# Designing an antibody Fv against adenosylcobinamide kinase

The target is adenosylcobinamide kinase from Thermodesulfobacteriota, an enzyme of vitamin B12 biosynthesis, though this sequence may cover only one domain. The site was largely helical and rich in charged residues. All structures and outcomes here were computed, and none was measured.

Target sequence: MAKIILATGGSRSGKSGYTQNIAESLPGKRAFVATCPAPSEEDPEMLERVVRHQQDRFGADWDTIEEELDLQRVLREYTDVNILLIDCLTLWISNLIHQNPDISEDELTAICRELIQLSKQRGGTVIFVTNEVGCGIVPANSIARKFRDLSGRCNQAIAKGADEVIFFSCGLPLFLKK

Starting heavy and light chains: VH: QVQLQESGPGLVKPSETLSLTCTVSGGSINSRDFEWGWIRQPPGKGLEWIGSIYSSGSTDYNPSLKSRVTISVDTSKNQFSLKMNSMTAADTAVYYCAREYGSYYRTNGKYTYTVIFYWGQGTLVTVSS VL: QSALTQPPSVSGAPGQRVAISCTGSSANIGAGNFVHWYQQLPRTAPKLLIYGNDYRASGVPDRFSGSQSGTSASLVITGLQPEDEADYFCQSWDDSLDAVVFGTGTKVTVL

Modelled complex:
């Protein structure tokens, strides 16, 4: 059964460097799963910047898998990959809301439970990265509130099934679950 | 909020075909992640899953009913439908439409995960002469 | 034959604890397939109560909890209330039948 790690924290919290170091310390084939929507083919300048940024970060020792929505497919089909770094679930939730604006908290939670189940059917390690979006002032608009609430439910569901949960603040890891 | 409403005849004669429609409001039937199902419940009895359909038209049927059942979707009307042939008295039941999360990715038979999040109100269908 | 078996009825006084078993097999619960629970109040449609073995649906009180072990699952209601009087159904997937399967149903009576 794969080891499941959830890494969460704010932007520039140190979690990206830490999770990359974890993945690089583990044996086997590594892949970065990019959930960020790729720039459209109609904006090639932005597409080039995204590709270059990813290459600068990871280099040639990593495969890159681009998947905005179907993380279940990635977990099920890429069985030759030992270490999956999924960066990030927060953007993945944004993509799901865009695709299905009426998605409920319970429906999202069920999807997250499936991600955990599929991860446990693998070998190696699965690392989920989230951004903390729930610790601020409650947003004024309803879409931002829905995104905040769904992100919280996702974090709870993934954390419940994860072997380790690491919160990053000020460049330092705090182990919430070990 | 997603709501589901069944419509169709309440009385069907033996050997005839049942035709029911489910209208979806408060959300789109054209969803990649969710499927649309039919479940029935004979009066005073338990629940039986009939089948489900994705907006793409891909279907999955209860094998015990598959020979008599067709489920279809009409994305332009935000509706999906059930047809069940050769009705008998044993088919008398309350018929529910549903919105489900389902995973049928398990090609090797290891795992499937189906949850019913929204149920219609149900419509009683009586099979009688 | 039903793939998931439940007791036909259970009862308890207000404030008491009741448990409803859902007995399956290696083809369903024992295969690692999740268990979900539905509450059906008289003359109404079922409503999702518990999903993924142990997650409460939104709006479901903390007194409802689910669990799974081996080939069986359990729904527990603590602090039983008069409004909990209903039929309860478990549900899973059966690998042998290639179908969604529901439990036989349990009527909870509040004394």
């Amino acid at each position: 059964m794969a080891k499941i790690i959830l890494a969460t924290g704010g932007s520039r919290s140190g979690k990206s460097g830490y999770t990359q170091n974890i993945a690089e310390s583990l044996p086997g084939k590594r892949a970065f799963v990019a959930t960020c929507p790729a720039p459209s083919e109609e904006d090639p300048e932005m597409l080039e910047r995204v590709v270059r940024h990813q290459q600068d970060r990871f280099g040639a020792d990593w495969d890159t898998i681009e998947e905005e929505l179907d993380l279940q497919r990635v977990l099920r089909e890429y069985t030759d990959v030992n270490i999956l770094l999924i960066d990030c679930l927060t953007l993945w939730i944004s993509n799901l809301i865009h695709q299905n604006p009426d998605i409920s908290e319970d429906e999202l939670t069920a999807i997250c439970r499936e991600l955990i189940q599929l991860s446990k059917q693998r070998g190696g390690t699965v690392i989920f990265v989230t951004n903390e979006v729930g610790c601020g002032i409650v947003p004024a608009n309803s879409i931002a509130r829905k995104f905040r609430d769904l992100s919280g439910r996702c974090n709870q569901a993934i954390a419940k099934g994860a072997d380790e949960v690491i919160f990053f603040s000020c460049g330092l890891p705090l182990f919430l679950k070990k | 909020q997603v709501q589901l409403q069944e419509s169709g005849p309440g009385l069907v004669k033996p050997s005839e075909t049942l035709s029911l429609t489910c209208t979806v409001s408060g959300g789109s039937i054209n969803s990649r992640d969710f499927e649309w199902g039919w479940i029935r419940q004979p009066p005073g009895k338990g629940l039986e899953w009939i089948g489900s359909i994705y907006s793409s038209g891909s279907t999955d049927y209860n094998p015990s009913l598959k020979s008599r059942v067709t489920i279809s979707v009409d994305t332009s009307k935000n509706q999906f439908s059930l047809k069940m042939n050769s009705m008998t008295a044993a088919d008398t039941a309350v018929y529910y439409c549903a919105r489900e999360y389902g995973s049928y990715y398990r090609t090797n038979g290891k795992y499937t995960y189906t949850v019913i999040f929204y149920w219609g109100q149900g419509t009683l269908v009586t099979v009688s002469s | 034959q039903s793939a998931l078996t439940q007791p036909p009825s259970v009862s308890g006084a207000p404030g008491q604890r009741v448990a409803i078993s859902c007995t399956g097999s290696s083809a369903n619960i024992g295969a690692g397939n999740f268990v979900h629970w539905y509450q059906q109040l008289p003359r109404t449609a079922p409503k999702l109560l518990i999903y993924g073995n142990d997650y409460r649906a939104s709006g479901v009180p903390d007194r409802f909890s689910g669990s799974q072990s081996g080939t069986s699952a359990s729904l527990v209601i603590t602090g039983l209330q008069p409004e909990d009087e209903a039929d309860y159904f478990c549900q899973s997937w059966d690998d042998s039948l290639d179908a969604v399967v529901f439990g036989t149903g349990t009527k909870v009576t509040v004394l």

Numbering runs sequentially along each chain. Binder residues are marked heavy or light; all others belong to the target.

## The heavy loops and the light chain's CDR-L2 region

Round 1 changed heavy Y to W at position 101 and light S to K at position 58. The tyrosine had hydrogen-bonded to target Q72 and E114, and the serine to D106. Following these changes, the target was predicted to be bound far worse than by the starting design. No reliable pose emerged; losing both hydroxyls may have mattered.

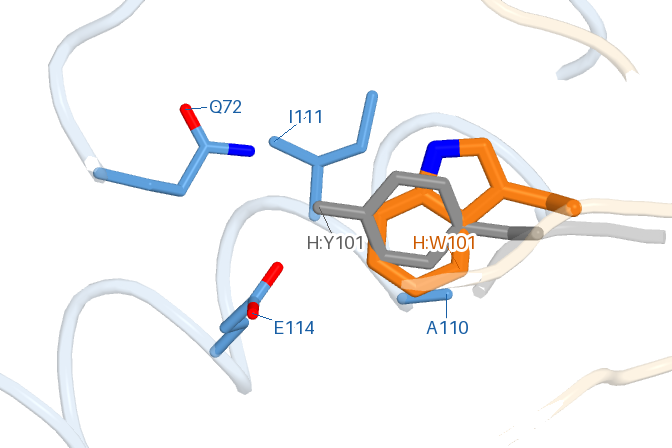
Heavy Y to W at position 101 beside target Q72, A110, I111 and E114, with the old side chain gray, the new orange and the target blue. Only one of the repeated predictions is pictured each time, with dashes for its possible hydrogen bonds; a bond that most other predictions lack is treated as absent in the text.

Round 2 changed heavy D to W at 33 and Y to V at 105, plus light G to A at 32 and Y to R at 51. Heavy D33 had grazed target L96, heavy Y105 lay against Q72 and R76, and light G32 grazed Q117. Light Y51 had hydrogen-bonded to D106 and covered T109 and A110. The variant was predicted to lower affinity sharply. Its placement was uncertain, leaving the cause open.

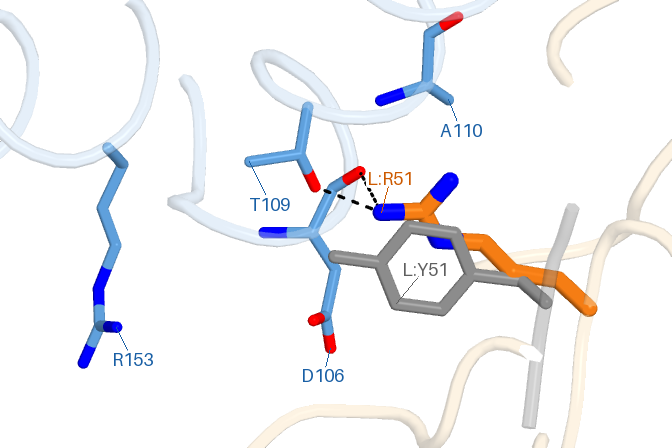
Light Y to R at 51, with target D106, T109, A110 and R153.

Round 3 changed heavy T to A at 59, Y to D at 105 and T to S at 107, plus light D to N at 95. Only heavy Y105 had steady contacts, with target Q72 and R76. This binder was modelled to engage more tightly than the start and became the best design so far. Heavy D105 rested against R76, which gained a hydrogen bond from heavy S103, while heavy Y113 lost its bond to A110's backbone. An acid plausibly suited that arginine, although no salt bridge appeared and no change was tested alone.

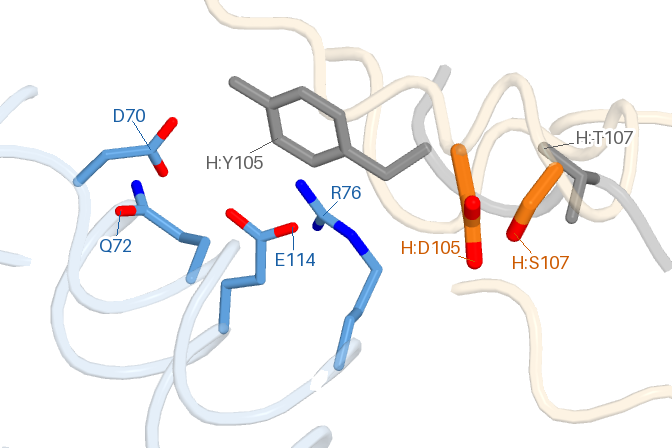
Heavy Y to D at 105 and T to S at 107, with target D70, Q72, R76 and E114.

Round 4 changed heavy S to R at 31, plus light Y to L at 51, D to G at 54 and Y to L at 55. The serine had hydrogen-bonded to target N100, and light Y51 to D106 and R153. Light D54 had formed salt bridges with R113 and K160, both also touched by light Y55. Predicted binding fell far below that of the best design so far. No convincing complex formed, perhaps because so many polar partners went at once.

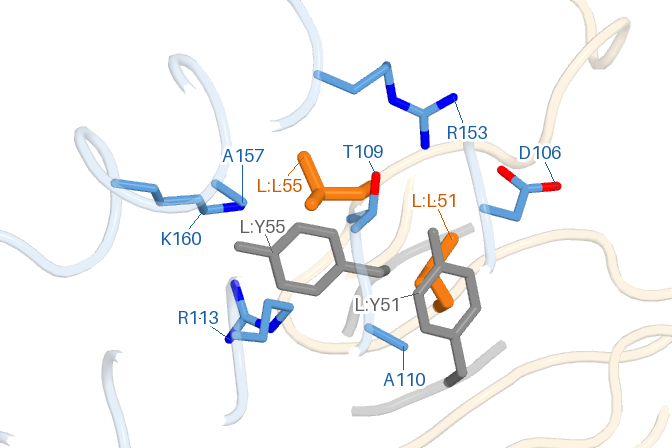
Light Y to L at 51 and 55, with target D106, T109, A110, R113, R153, A157 and K160.

Round 5 changed heavy Y to E at 104, Y to N at 113 and F to I at 117, plus light Y to R at 51. In that order, the old rings had brushed target R76, lain on A110 and E114, covered D106, E107 and A110, and bonded to D106 and R153. The variant was computed to be strongly affinity-lowering. It could not be placed reliably; removing three rings around A110 probably cost packing.

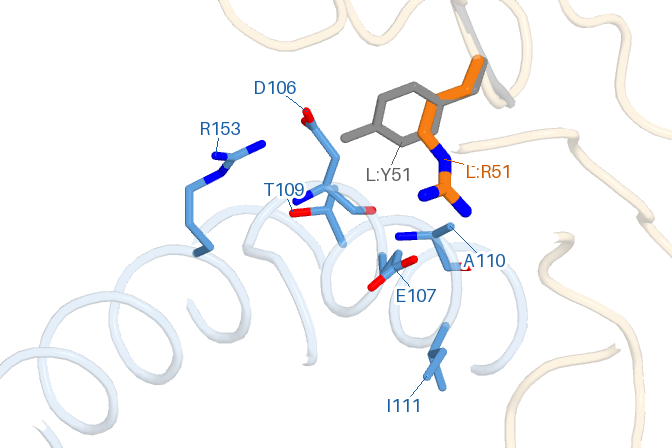
Light Y to R at 51, laid onto the earlier pose, with target D106, E107, T109, A110, I111 and R153.

## CDR-H1 and CDR-H3

Round 6 changed heavy D to V at 33 and T to Q at 112. The aspartate had by then hydrogen-bonded to target N100, and the threonine skimmed E114. This binder was expected to engage more tightly than the best design so far, and replaced it. Heavy V33 lightly touched L96, Q99, N100 and I111, while heavy Q112 made no lasting contact. Removing a charge from this partly hydrophobic patch may have helped.

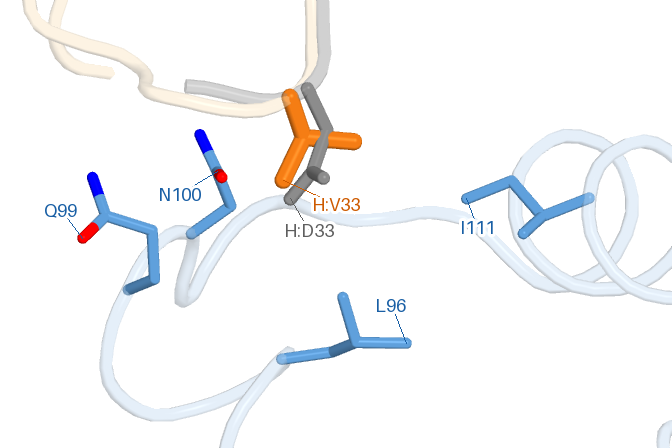
Heavy D to V at 33, with target L96, Q99, N100 and I111.

Round 7 changed heavy N to S at 30, V to I at 33, E to Q at 35 and Q to K at 112. The asparagine had grazed target Q99, the valine sat loosely by L96, and the others had no steady partners. The target was predicted to be bound better than by the best design so far, so all four changes were kept. Of the new residues, only heavy I33 made steady contact, settling against L96, Q99 and N100. Its extra carbon probably improved the fit, though the other changes may have contributed.

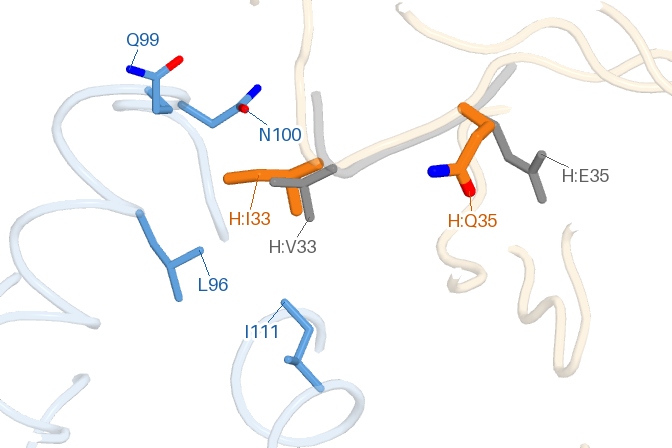
Heavy V to I at 33 and E to Q at 35, with target L96, Q99, N100 and I111.

Round 8 changed heavy Y to F at 101 and S to P at 103. Both had hydrogen-bonded to target E114, the tyrosine also to Q72 and the serine to R76. The pair was predicted to reduce affinity greatly. Both replacements still touched E114, but those hydrogen bonds vanished, and heavy R32 lost E68, L69 and Q99. Packing apparently could not replace the hydroxyls, and proline may also have distorted the loop.

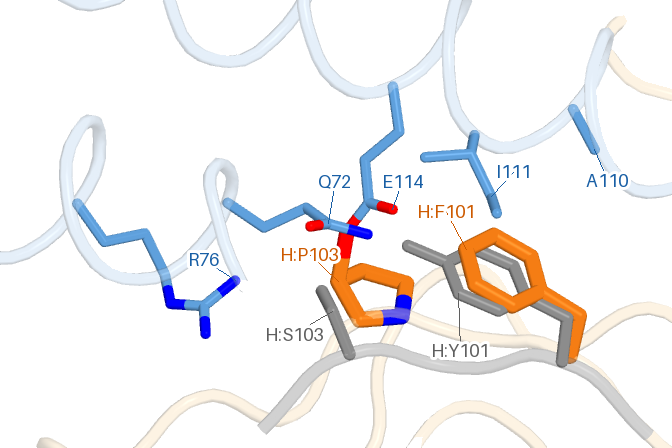
Heavy Y to F at 101 and S to P at 103, with target Q72, R76, A110, I111 and E114.

Round 9 changed heavy I to V at 33 and D to R at 105. The isoleucine had contacted target L96, Q99 and N100, and the aspartate R76. This binder was modelled to engage less tightly than the best design so far. Heavy V33 kept only N100, heavy R105 lay against R76, and heavy R106 lost its salt bridge to E77. Looser packing and adjacent positive charges were both plausible causes.

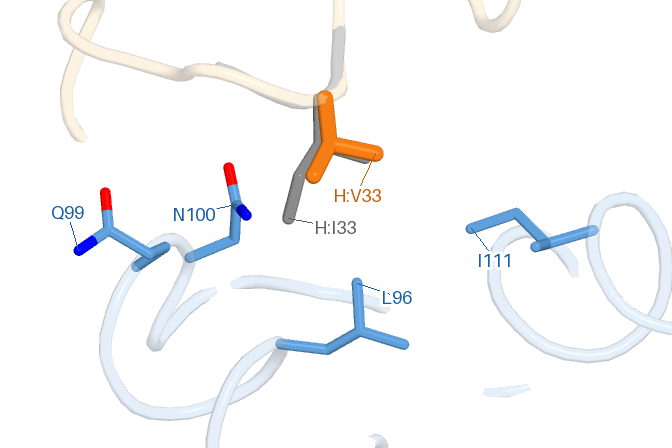
Heavy I to V at 33, with target L96, Q99, N100 and I111.

## Contacts along the target's D106 to Q117 helix

Round 10 changed heavy F to Y at 117 and light G to K at 52. The phenylalanine had covered target D106, E107 and A110, and the glycine's backbone bonded to R113. Predicted binding was far worse than for the best design so far. No dependable pose resulted. Lysine may have crowded or repelled R113, or the added hydroxyl may have lacked room.

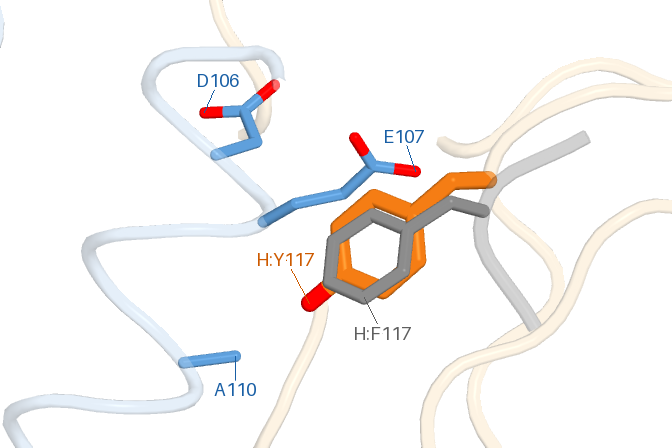
Heavy F to Y at 117, with target D106, E107 and A110.

Round 11 changed heavy R to G at 99, Y to V at 104 and Y to I at 113, plus light F to W at 34. The arginine had formed salt bridges with target D102 and E107, and heavy Y104's backbone bonded to R76. Heavy Y113 had only glancing contacts, while light F34 lay across R113, E114 and Q117. The variant was computed to be heavily affinity-lowering. Light W34 gained a hydrogen bond to Q117 and heavy I113 met E114, but heavy V104 scarcely reached R76 and heavy G99 had no steady partner. The lost salt bridges likely outweighed the gains.

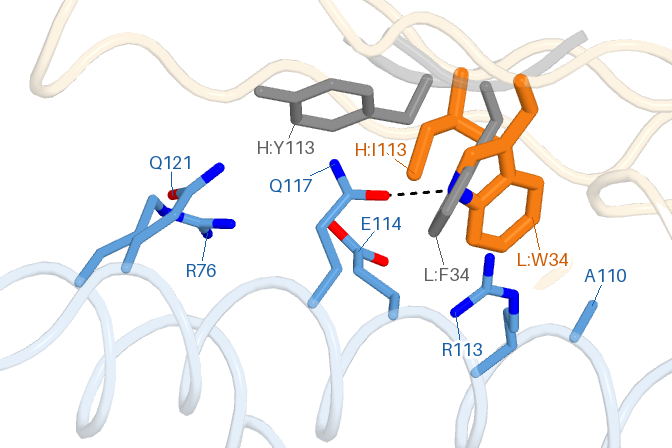
Light F to W at 34 and heavy Y to I at 113, with target R76, A110, R113, E114, Q117 and Q121.

## The surfaces around target L96 and R76

Round 12 changed heavy I to L at 33, D to Y at 105, Y to S at 111 and T to S at 114. The first had rested on target L96, Q99 and N100, the second on R76, and the others on nothing consistently. This binder was expected to engage far less tightly than the best design so far. Heavy L33 shifted to N100 and I111, heavy Y105 moved to E114, Q117 and L118, and heavy R32 lost its contacts. Both loops seemed to have been reseated.

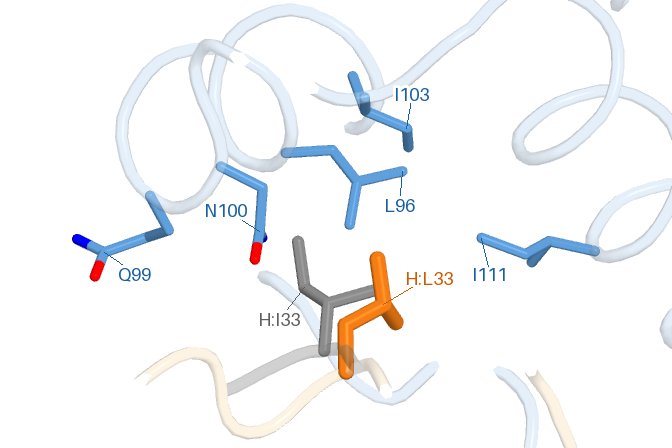
Heavy I to L at 33, with target L96, Q99, N100, I103 and I111.

Round 13 changed heavy I to Y at 33 and D to R at 105, again replacing the partners of the target's L96 patch and R76. The target was predicted to be bound far worse than by the best design so far. Heavy Y33 hydrogen-bonded to Q72 and L69's backbone, but heavy R32 lost L69 and Q99, and heavy R105 had no stable contact. Round 9 differed only in having valine at heavy 33 and lost less, suggesting that the ring displaced useful neighbors.

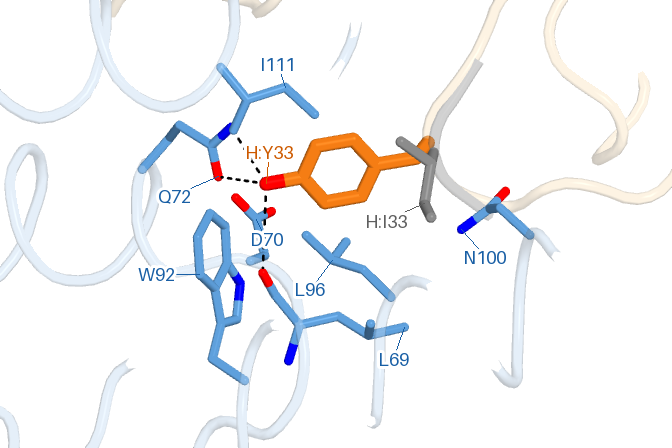
Heavy I to Y at 33, with target L69, D70, Q72, W92, L96, N100 and I111.

## Aromatic contacts on both chains

Round 14 changed heavy G to L at 27, F to L at 34 and F to K at 117, plus light Y to F at 55. The glycine had skimmed target D102, and heavy F34 contacted N100, I103 and E107. Heavy F117 had covered D106, E107 and A110, and light Y55 lay on T109, R113 and K160. The variant was predicted to lower affinity steeply. Its pose was unresolved, possibly because both rings flanking E107 were gone.

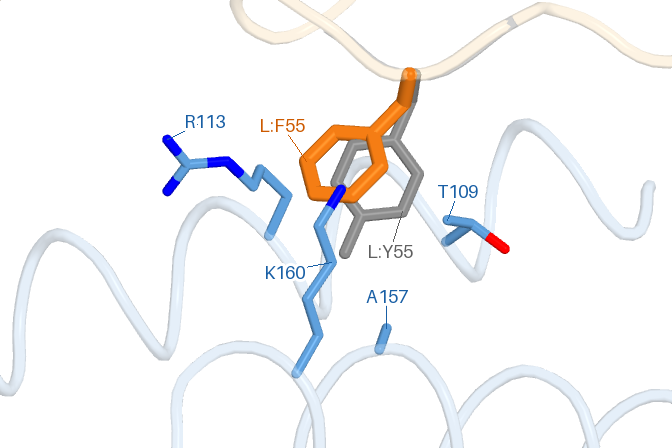
Light Y to F at 55, laid onto the earlier pose, with target T109, R113, A157 and K160.

## What the target wants from a binder

The overall best came from round 7 and combined the changes kept in rounds 3, 6 and 7. It had a confidently modelled interface and was predicted to bind far better than the start.

Final sequences: VH: QVQLQESGPGLVKPSETLSLTCTVSGGSISSRIFQWGWIRQPPGKGLEWIGSIYSSGSADYNPSLKSRVTISVDTSKNQFSLKMNSMTAADTAVYYCAREYGSYDRSNGKYKYTVIFYWGQGTLVTVSS VL: QSALTQPPSVSGAPGQRVAISCTGSSANIGAGNFVHWYQQLPRTAPKLLIYGNDYRASGVPDRFSGSQSGTSASLVITGLQPEDEADYFCQSWDNSLDAVVFGTGTKVTVL

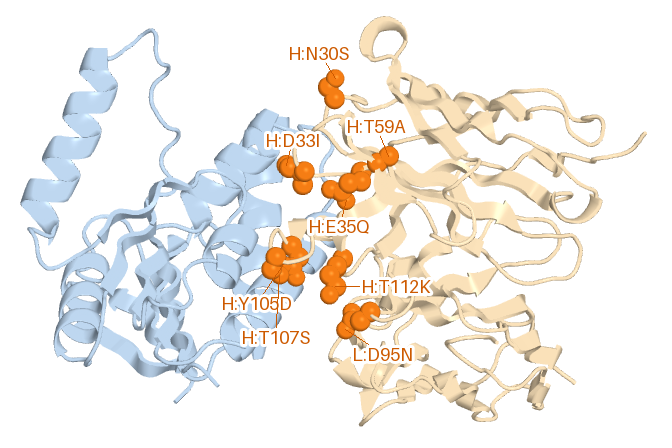
The final complex, with the target pale blue, the binder pale orange and side chains differing from the start as orange spheres.

The predictions favored a compact, beta-branched hydrophobic residue at heavy 33, preferably isoleucine, against target L96, Q99 and N100. They also favored aspartate at heavy 105 beside R76, and hydroxyls at heavy 101 and 103 for Q72, R76 and E114.

The best model retained heavy R99 for D102 and E107, heavy R32 for E68, light D54 for K160 and light S58 for D106. Aromatic rings at heavy 34 and 117 and light 34, 51 and 55 supplied packing, with glycine at light 52 beside R113.

The predictions disfavored large rings at heavy 33, arginine at heavy 105, and stripping out those hydroxyls, salt bridges or aromatics. Since every round combined changes, these preferences for individual positions remained inferences.